Computational design of a minibinder against a bacterial YCII-related domain-containing protein

Target sequence: MPELEQFLYVLRPARVEMITEGPTDREQEVVGRHFQHLKHLAADGIVLMAGRTSDSGADTMGHVVFEAESATAARRLMESDPAIIDGVMTATFYPYRVAVTGGAFAGKEHG

Starting binder sequence: MTKDEVFKELALEYIPEAKEVEAKVENGRVTLTLKSDKGEITVSTKLATEDPEDFENNFFLFLLQGKNQLIKFDAAN

Predicted complex (target, then binder):
């Protein structure tokens, strides 16, 4: 049986002012749904990790590392992200390989 | 900590420009009152979650909005 493949998508604001000045009410609602979406995928074991740069500059980005059966399935999953559906963020998609993980990152050392 | 207290602590962390912060979570909304030596402003948004553990990652952009609005307010006054 084929193993799952790994992928990355990198998120950037569609409107840079969302980061540099703050979100509109609509943008905040969409970002909230985006976060809940990623939490659910992580709980299901689909998302391996997700994060964002913690700066407030124009170059800020978010990222999602996840697994899927194929690149086609992975693109569909990326395209289901509320932030992309509602046009609050854009994404760049990559095939990916997790090369190194730390023990604390794996969750086993935290209990 | 209460929901109000969690938001207040987050706002103090994200918005060092504020000398005082009040936070109120009620009726599915969060409202921050941000005070400086020039006066005060208020920002508000709807909640996507009631779980305080999610507030930072759900609302970091709302916190940035409050910061940037306070900076603009101070520059204009």

All structures and binding effects described here were computed, and would need confirming by experiment.

1. The first candidate carried I71L, in the binder's second helix, where Ile71 had no consistent contact with the target. The change was predicted to be neutral. Leucine also stayed clear of the target, so the swap probably mattered little to the interface. The starting design remained the parent.

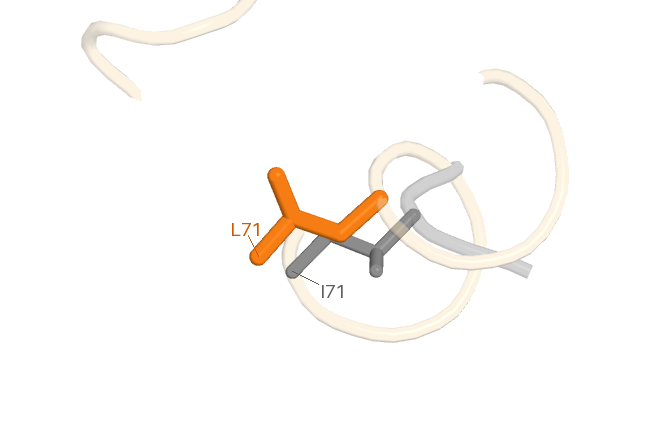
I71L, with no target residue near enough to draw; close-ups show the old side chain in gray, the new one in orange and target residues in blue. Throughout, dashed lines are the polar contacts of just the one model drawn; the text counts only contacts that most of the models share.

2. D54I replaced an aspartate in the same helix that lay against target Phe35 and Lys39 and formed a salt bridge with the lysine. This was predicted to weaken binding, and it was dropped. The candidate could not be placed reliably on the target, leaving its contacts unknown. Isoleucine cannot pair with a positive charge, which may explain the setback.

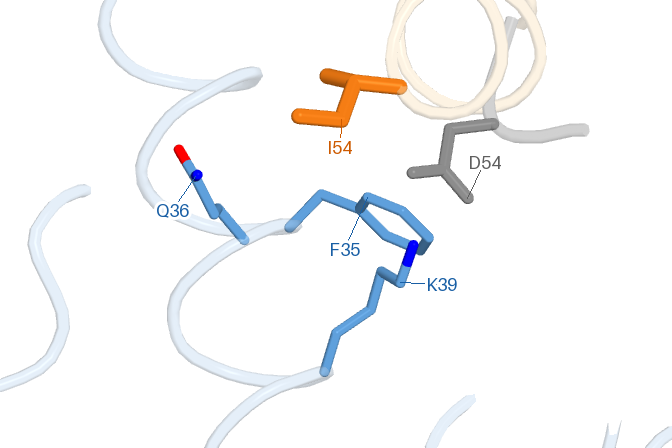
D54I with target Phe35, Gln36 and Lys39.

3. L61E put a charge in place of a second-helix leucine that touched target Met18, Ile19, Pro23 and Val31. Predicted binding was essentially unchanged, and the parent stayed. The glutamate still met Ile19 and Pro23 and formed a salt bridge with target Arg52, while binder Asn57 and Asn68 lost their hydrogen bonds to the target. The new charge pair may have offset those losses and the reduced nonpolar contact.

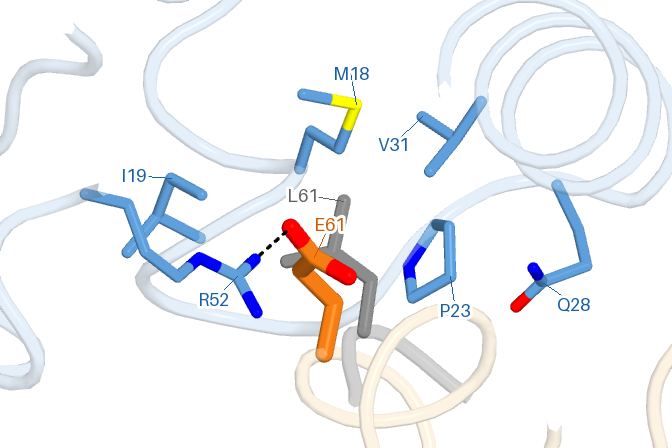
L61E with target Met18, Ile19, Pro23, Gln28, Val31 and Arg52.

4. N57Q lengthened a second-helix side chain that rested on target Phe35 and hydrogen-bonded to Arg52. The candidate was predicted to bind about as well as the parent and was set aside. Glutamine preserved both interactions, suggesting that the site accepted an amide of either length.

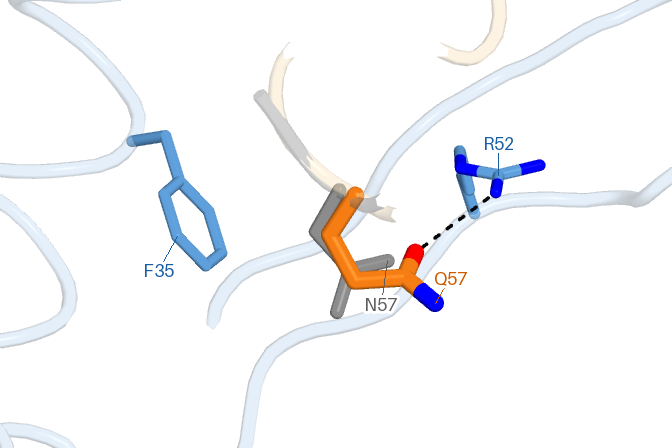
N57Q with target Phe35 and Arg52.

5. Toward the end of the second helix, K72R replaced a lysine that only grazed target Glu21. The predicted effect was neutral, so the change was not kept. Arginine formed a salt bridge with Glu21, but binder Asn58 lost contact with target Phe35, and binder Leu61 with Val31. Those losses, or competition from water at the edge of the interface, may have cancelled any gain.

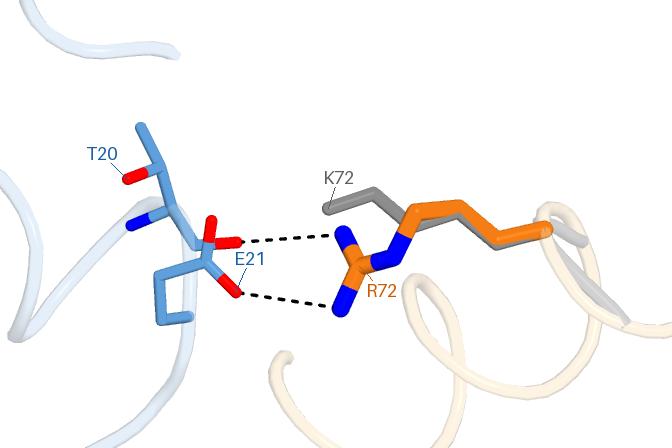
K72R with target Thr20 and Glu21, the old binder superimposed on the new pose.

6. This candidate combined D54H and F62W. Binder Asp54 had touched target Phe35 and paired with Lys39, while the backbone of binder Phe62 had hydrogen-bonded to target Gln28. Together the changes were predicted to be deleterious, and both were discarded. No trustworthy binding pose emerged. Losing the negative charge was a plausible cause, as with D54I, but the bulkier tryptophan could also have contributed.

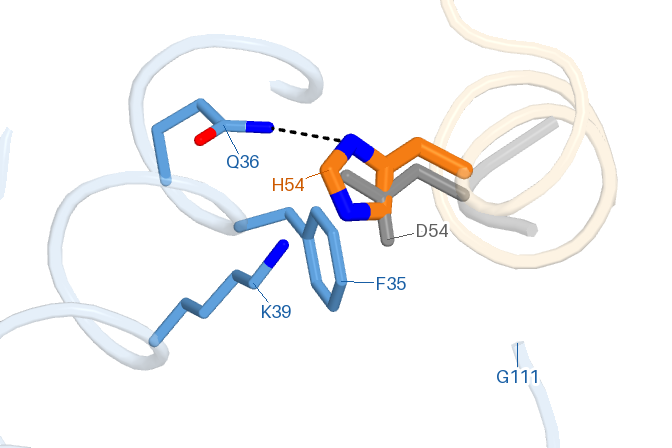
D54H with target Phe35, Gln36, Lys39 and Gly111.

7. N68E altered a second-helix asparagine that hydrogen-bonded to the backbone of target Thr20. No real shift in binding was predicted, and the parent was retained. Glutamate merely brushed target Thr20 and Ser56. Since the hydrogen bond disappeared at no evident cost, it had probably contributed little.

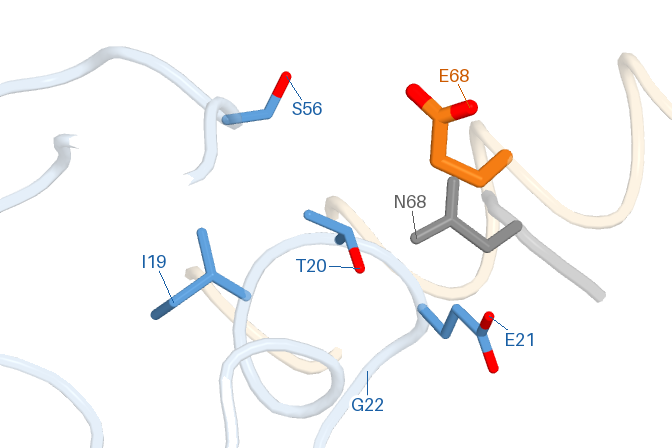
N68E with target Ile19, Thr20, Glu21, Gly22 and Ser56.

8. Q65G removed a second-helix side chain that lay against target Gly22 and Pro23. This was predicted to strengthen binding greatly, and the candidate became the parent. Glycine made only faint contact with the target from Ile19 to Gly22, but its surroundings rearranged. Binder Phe62 now met target Pro23, binder Glu56 formed a salt bridge with target Arg52, and binder Asn68 traded its hydrogen bond for packing against Thr20. A little packing was lost at binder Asp54 and Leu61. Glycine usually destabilizes a helix, yet here the missing side chain probably let the helix settle better against the target's turn around Gly22.

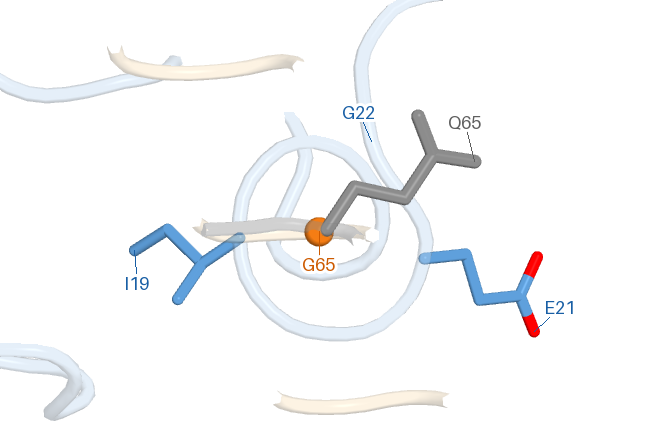
Q65G with target Ile19, Glu21 and Gly22, the old binder overlaid on the new pose.

9. N57D and L61F were introduced together. In the parent, binder Asn57 touched target Phe35 and hydrogen-bonded to Arg52, and binder Leu61 touched target Met18 and Pro23. The pair was predicted to boost binding, and both changes were carried forward. Asp57 stayed against Phe35 and formed a salt bridge with Arg52, while binder Glu56 lost its own. Phe61 spread across target Pro13, Met18, Ile19, Pro23, Val31 and Met89. A closer charge match and fuller coverage of this nonpolar pocket were both plausible benefits, but neither change was tested alone.

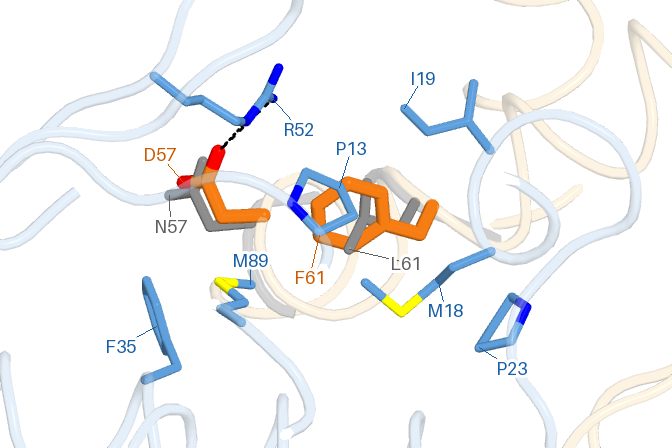
N57D and L61F with target Pro13, Met18, Ile19, Pro23, Phe35, Arg52 and Met89.

10. F62Y added a hydroxyl to the binder ring that sat against target Pro23. The change was predicted to be neutral and was not adopted. Tyrosine met Pro23 as well, suggesting that the shared ring supplied the contact and the hydroxyl added little.

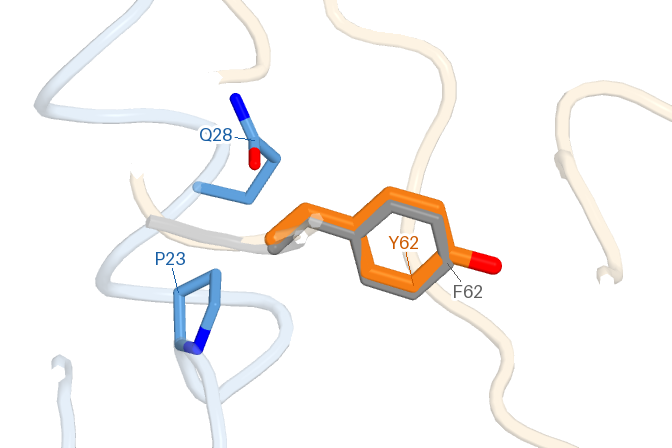
F62Y with target Pro23 and Gln28.

11. The next candidate paired F60N with G65H, both in the second helix. Binder Phe60 had rested on target Arg52 and Ser54, and Gly65 had lightly touched the target from Ile19 to Gly22. The combination was predicted to diminish binding sharply and was rejected. Asn60 kept contact only with Arg52. His65 lay against target Glu21 and Gly22 and hydrogen-bonded to the Glu21 backbone, but binder Phe61 lost target Pro13, and binder Tyr14 lost its hydrogen bond to Arg52. Restoring bulk at position 65 may have undone the fit that glycine allowed, although losing the ring at position 60 could share the blame.

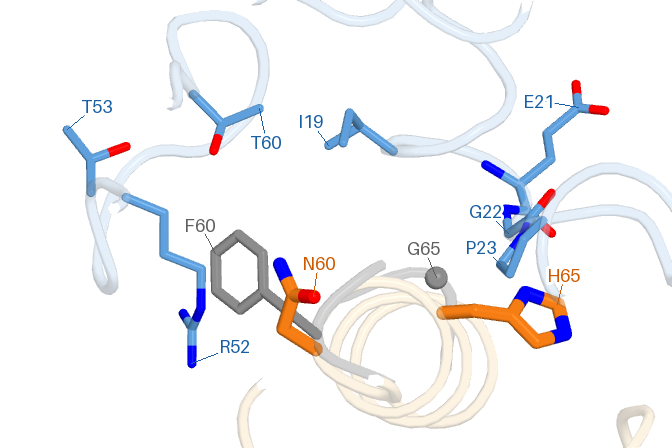
F60N and G65H with target Ile19, Glu21, Gly22, Pro23, Arg52, Thr53 and Thr60.

12. F60Y added a hydroxyl to binder Phe60, the ring beside target Arg52 and Ser54. Binding was predicted to stay about level, so the parent stood. Tyrosine kept the Arg52 contact but not the one with Ser54, and binder Lys67 lost target Ser56. Aromatic rings pack well against arginine, and this may have been the interaction that counted.

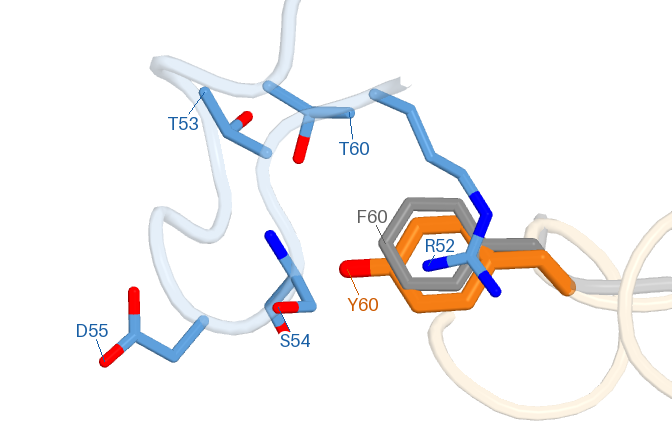
F60Y with target Arg52, Thr53, Ser54, Asp55 and Thr60.

13. In the binder's second strand, R29Y replaced an arginine that formed a salt bridge with target Asp25. This was predicted to neither strengthen nor weaken binding, and it was left out. Tyrosine lay against Asp25 and hydrogen-bonded to it, apparently an adequate substitute for the charge pair.

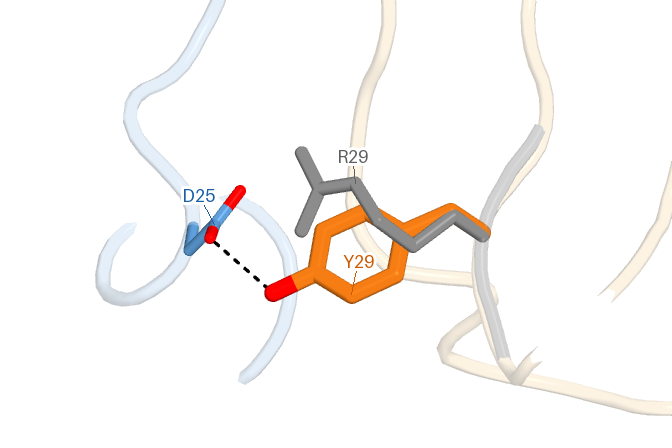
R29Y with target Asp25.

14. E56S and F59K were made together in the second helix. Binder Glu56 was by now only just touching target Arg52, while binder Phe59 rested on target Gln28. The candidate was predicted to weaken binding severely, and neither change was kept. Ser56 touched target Phe35, but Lys59 found no stable partner. Binder Ala48 also lost its contact with Gln28, and binder Tyr14 its hydrogen bond to Arg52. Exchanging a ring for a flexible, charged chain may have disturbed the packing around Gln28, though the effect of E56S could not be separated out.

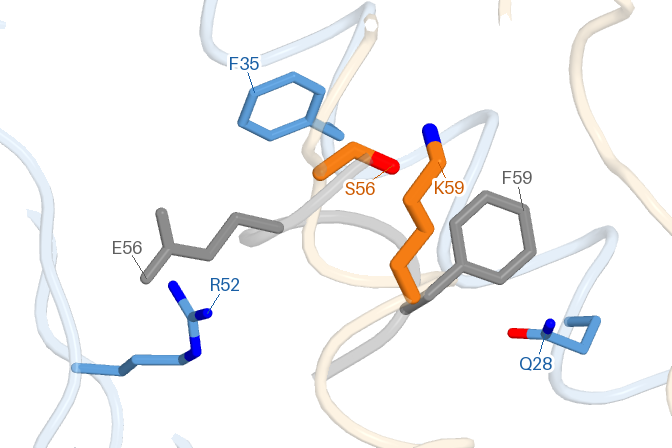
E56S and F59K with target Gln28, Phe35 and Arg52.

15. N58V changed a second-helix asparagine that touched target Phe35 and hydrogen-bonded through its own backbone to target Gln28. The change was predicted to be beneficial, and this candidate became the parent. Valine made the same contacts, so these alone did not explain the gain. Its compact, branched shape may have fitted the facing target helix better than the amide did.

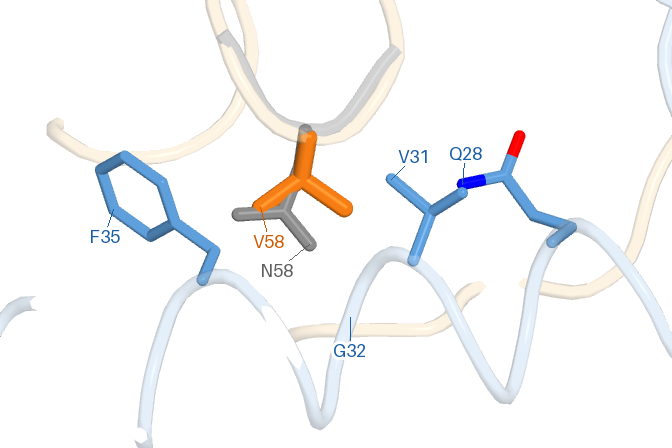
N58V with target Gln28, Val31, Gly32 and Phe35.

16. F60H placed a smaller, more polar ring where binder Phe60 met target Arg52 and Ser54. Its predicted effect was negligible, and phenylalanine was retained. Like tyrosine, histidine kept Arg52 and gave up Ser54, suggesting that various flat rings could serve here.

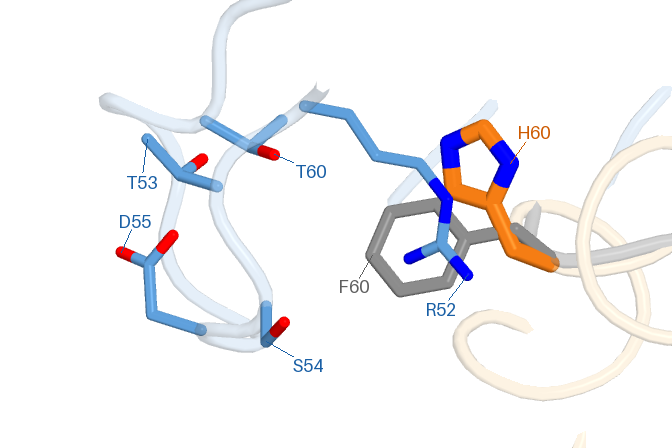
F60H with target Arg52, Thr53, Ser54, Asp55 and Thr60.

17. This candidate combined Y14L, in the binder's first helix, with V58T. Tyr14 had hydrogen-bonded to target Arg52, and Val58 had touched target Phe35 and bonded through its backbone to Gln28. The pair was predicted to be neutral and was not taken forward. Leu14 had no lasting target contact, and Thr58 kept the backbone bond but lost Phe35. Unless the changes offset each other, the tyrosine's bond was dispensable and threonine, which is branched like valine, was an acceptable substitute.

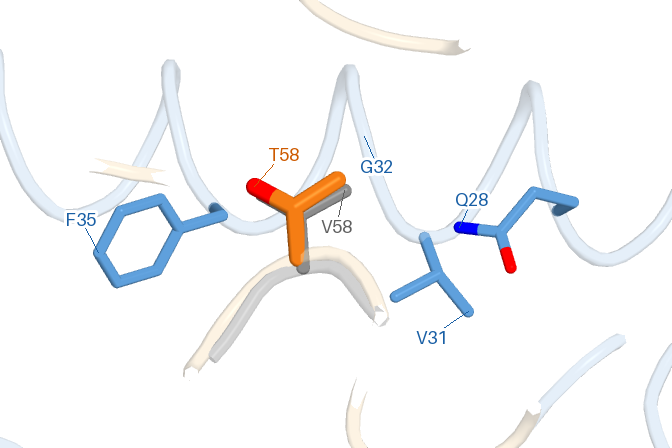
V58T with target Gln28, Val31, Gly32 and Phe35.

The best design was candidate 15, carrying N57D, N58V, L61F and Q65G. Its interface was modelled with confidence, and it was predicted to bind far more strongly than the starting design.

Final binder sequence: MTKDEVFKELALEYIPEAKEVEAKVENGRVTLTLKSDKGEITVSTKLATEDPEDFEDVFFFFLLGGKNQLIKFDAAN

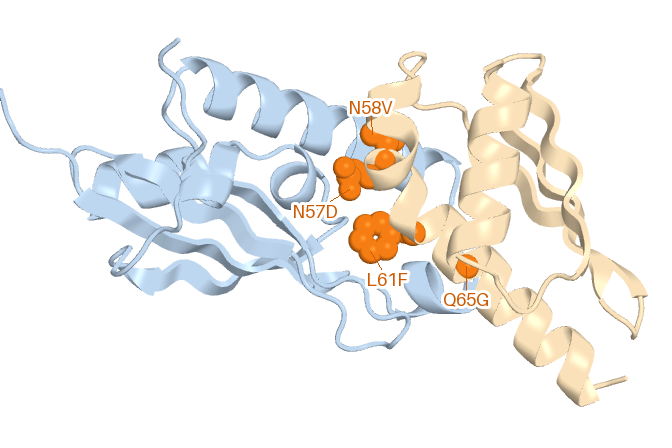
The final complex, with the target in pale blue, the binder in pale orange and the side chains that differ from the start as orange spheres.

Against this target, the predictions favored an interface carried mainly by the binder's second helix. The clearest preference was for glycine at position 65, facing the target's turn at Ile19 to Gly22. They also favored valine at 58, beside target Phe35, and the combination of Asp57, paired with target Arg52, and Phe61, in the nonpolar pocket around target Met18, Ile19 and Val31. Among the original binder residues, they supported keeping Asp54 opposite target Lys39 and, less certainly, Phe59 against target Gln28. Position 60 accepted phenylalanine, tyrosine or histidine against Arg52, and position 62 accepted phenylalanine or tyrosine against target Pro23.

The predictions argued against losing the negative charge at 54 or placing a bulky side chain at 65. Removing the rings at 59 or 60 also looked risky, though both were tested only alongside other changes. The substitutions tried at binder positions 29, 68, 71 and 72 brought no predicted gain, even when they added a salt bridge or hydrogen bond.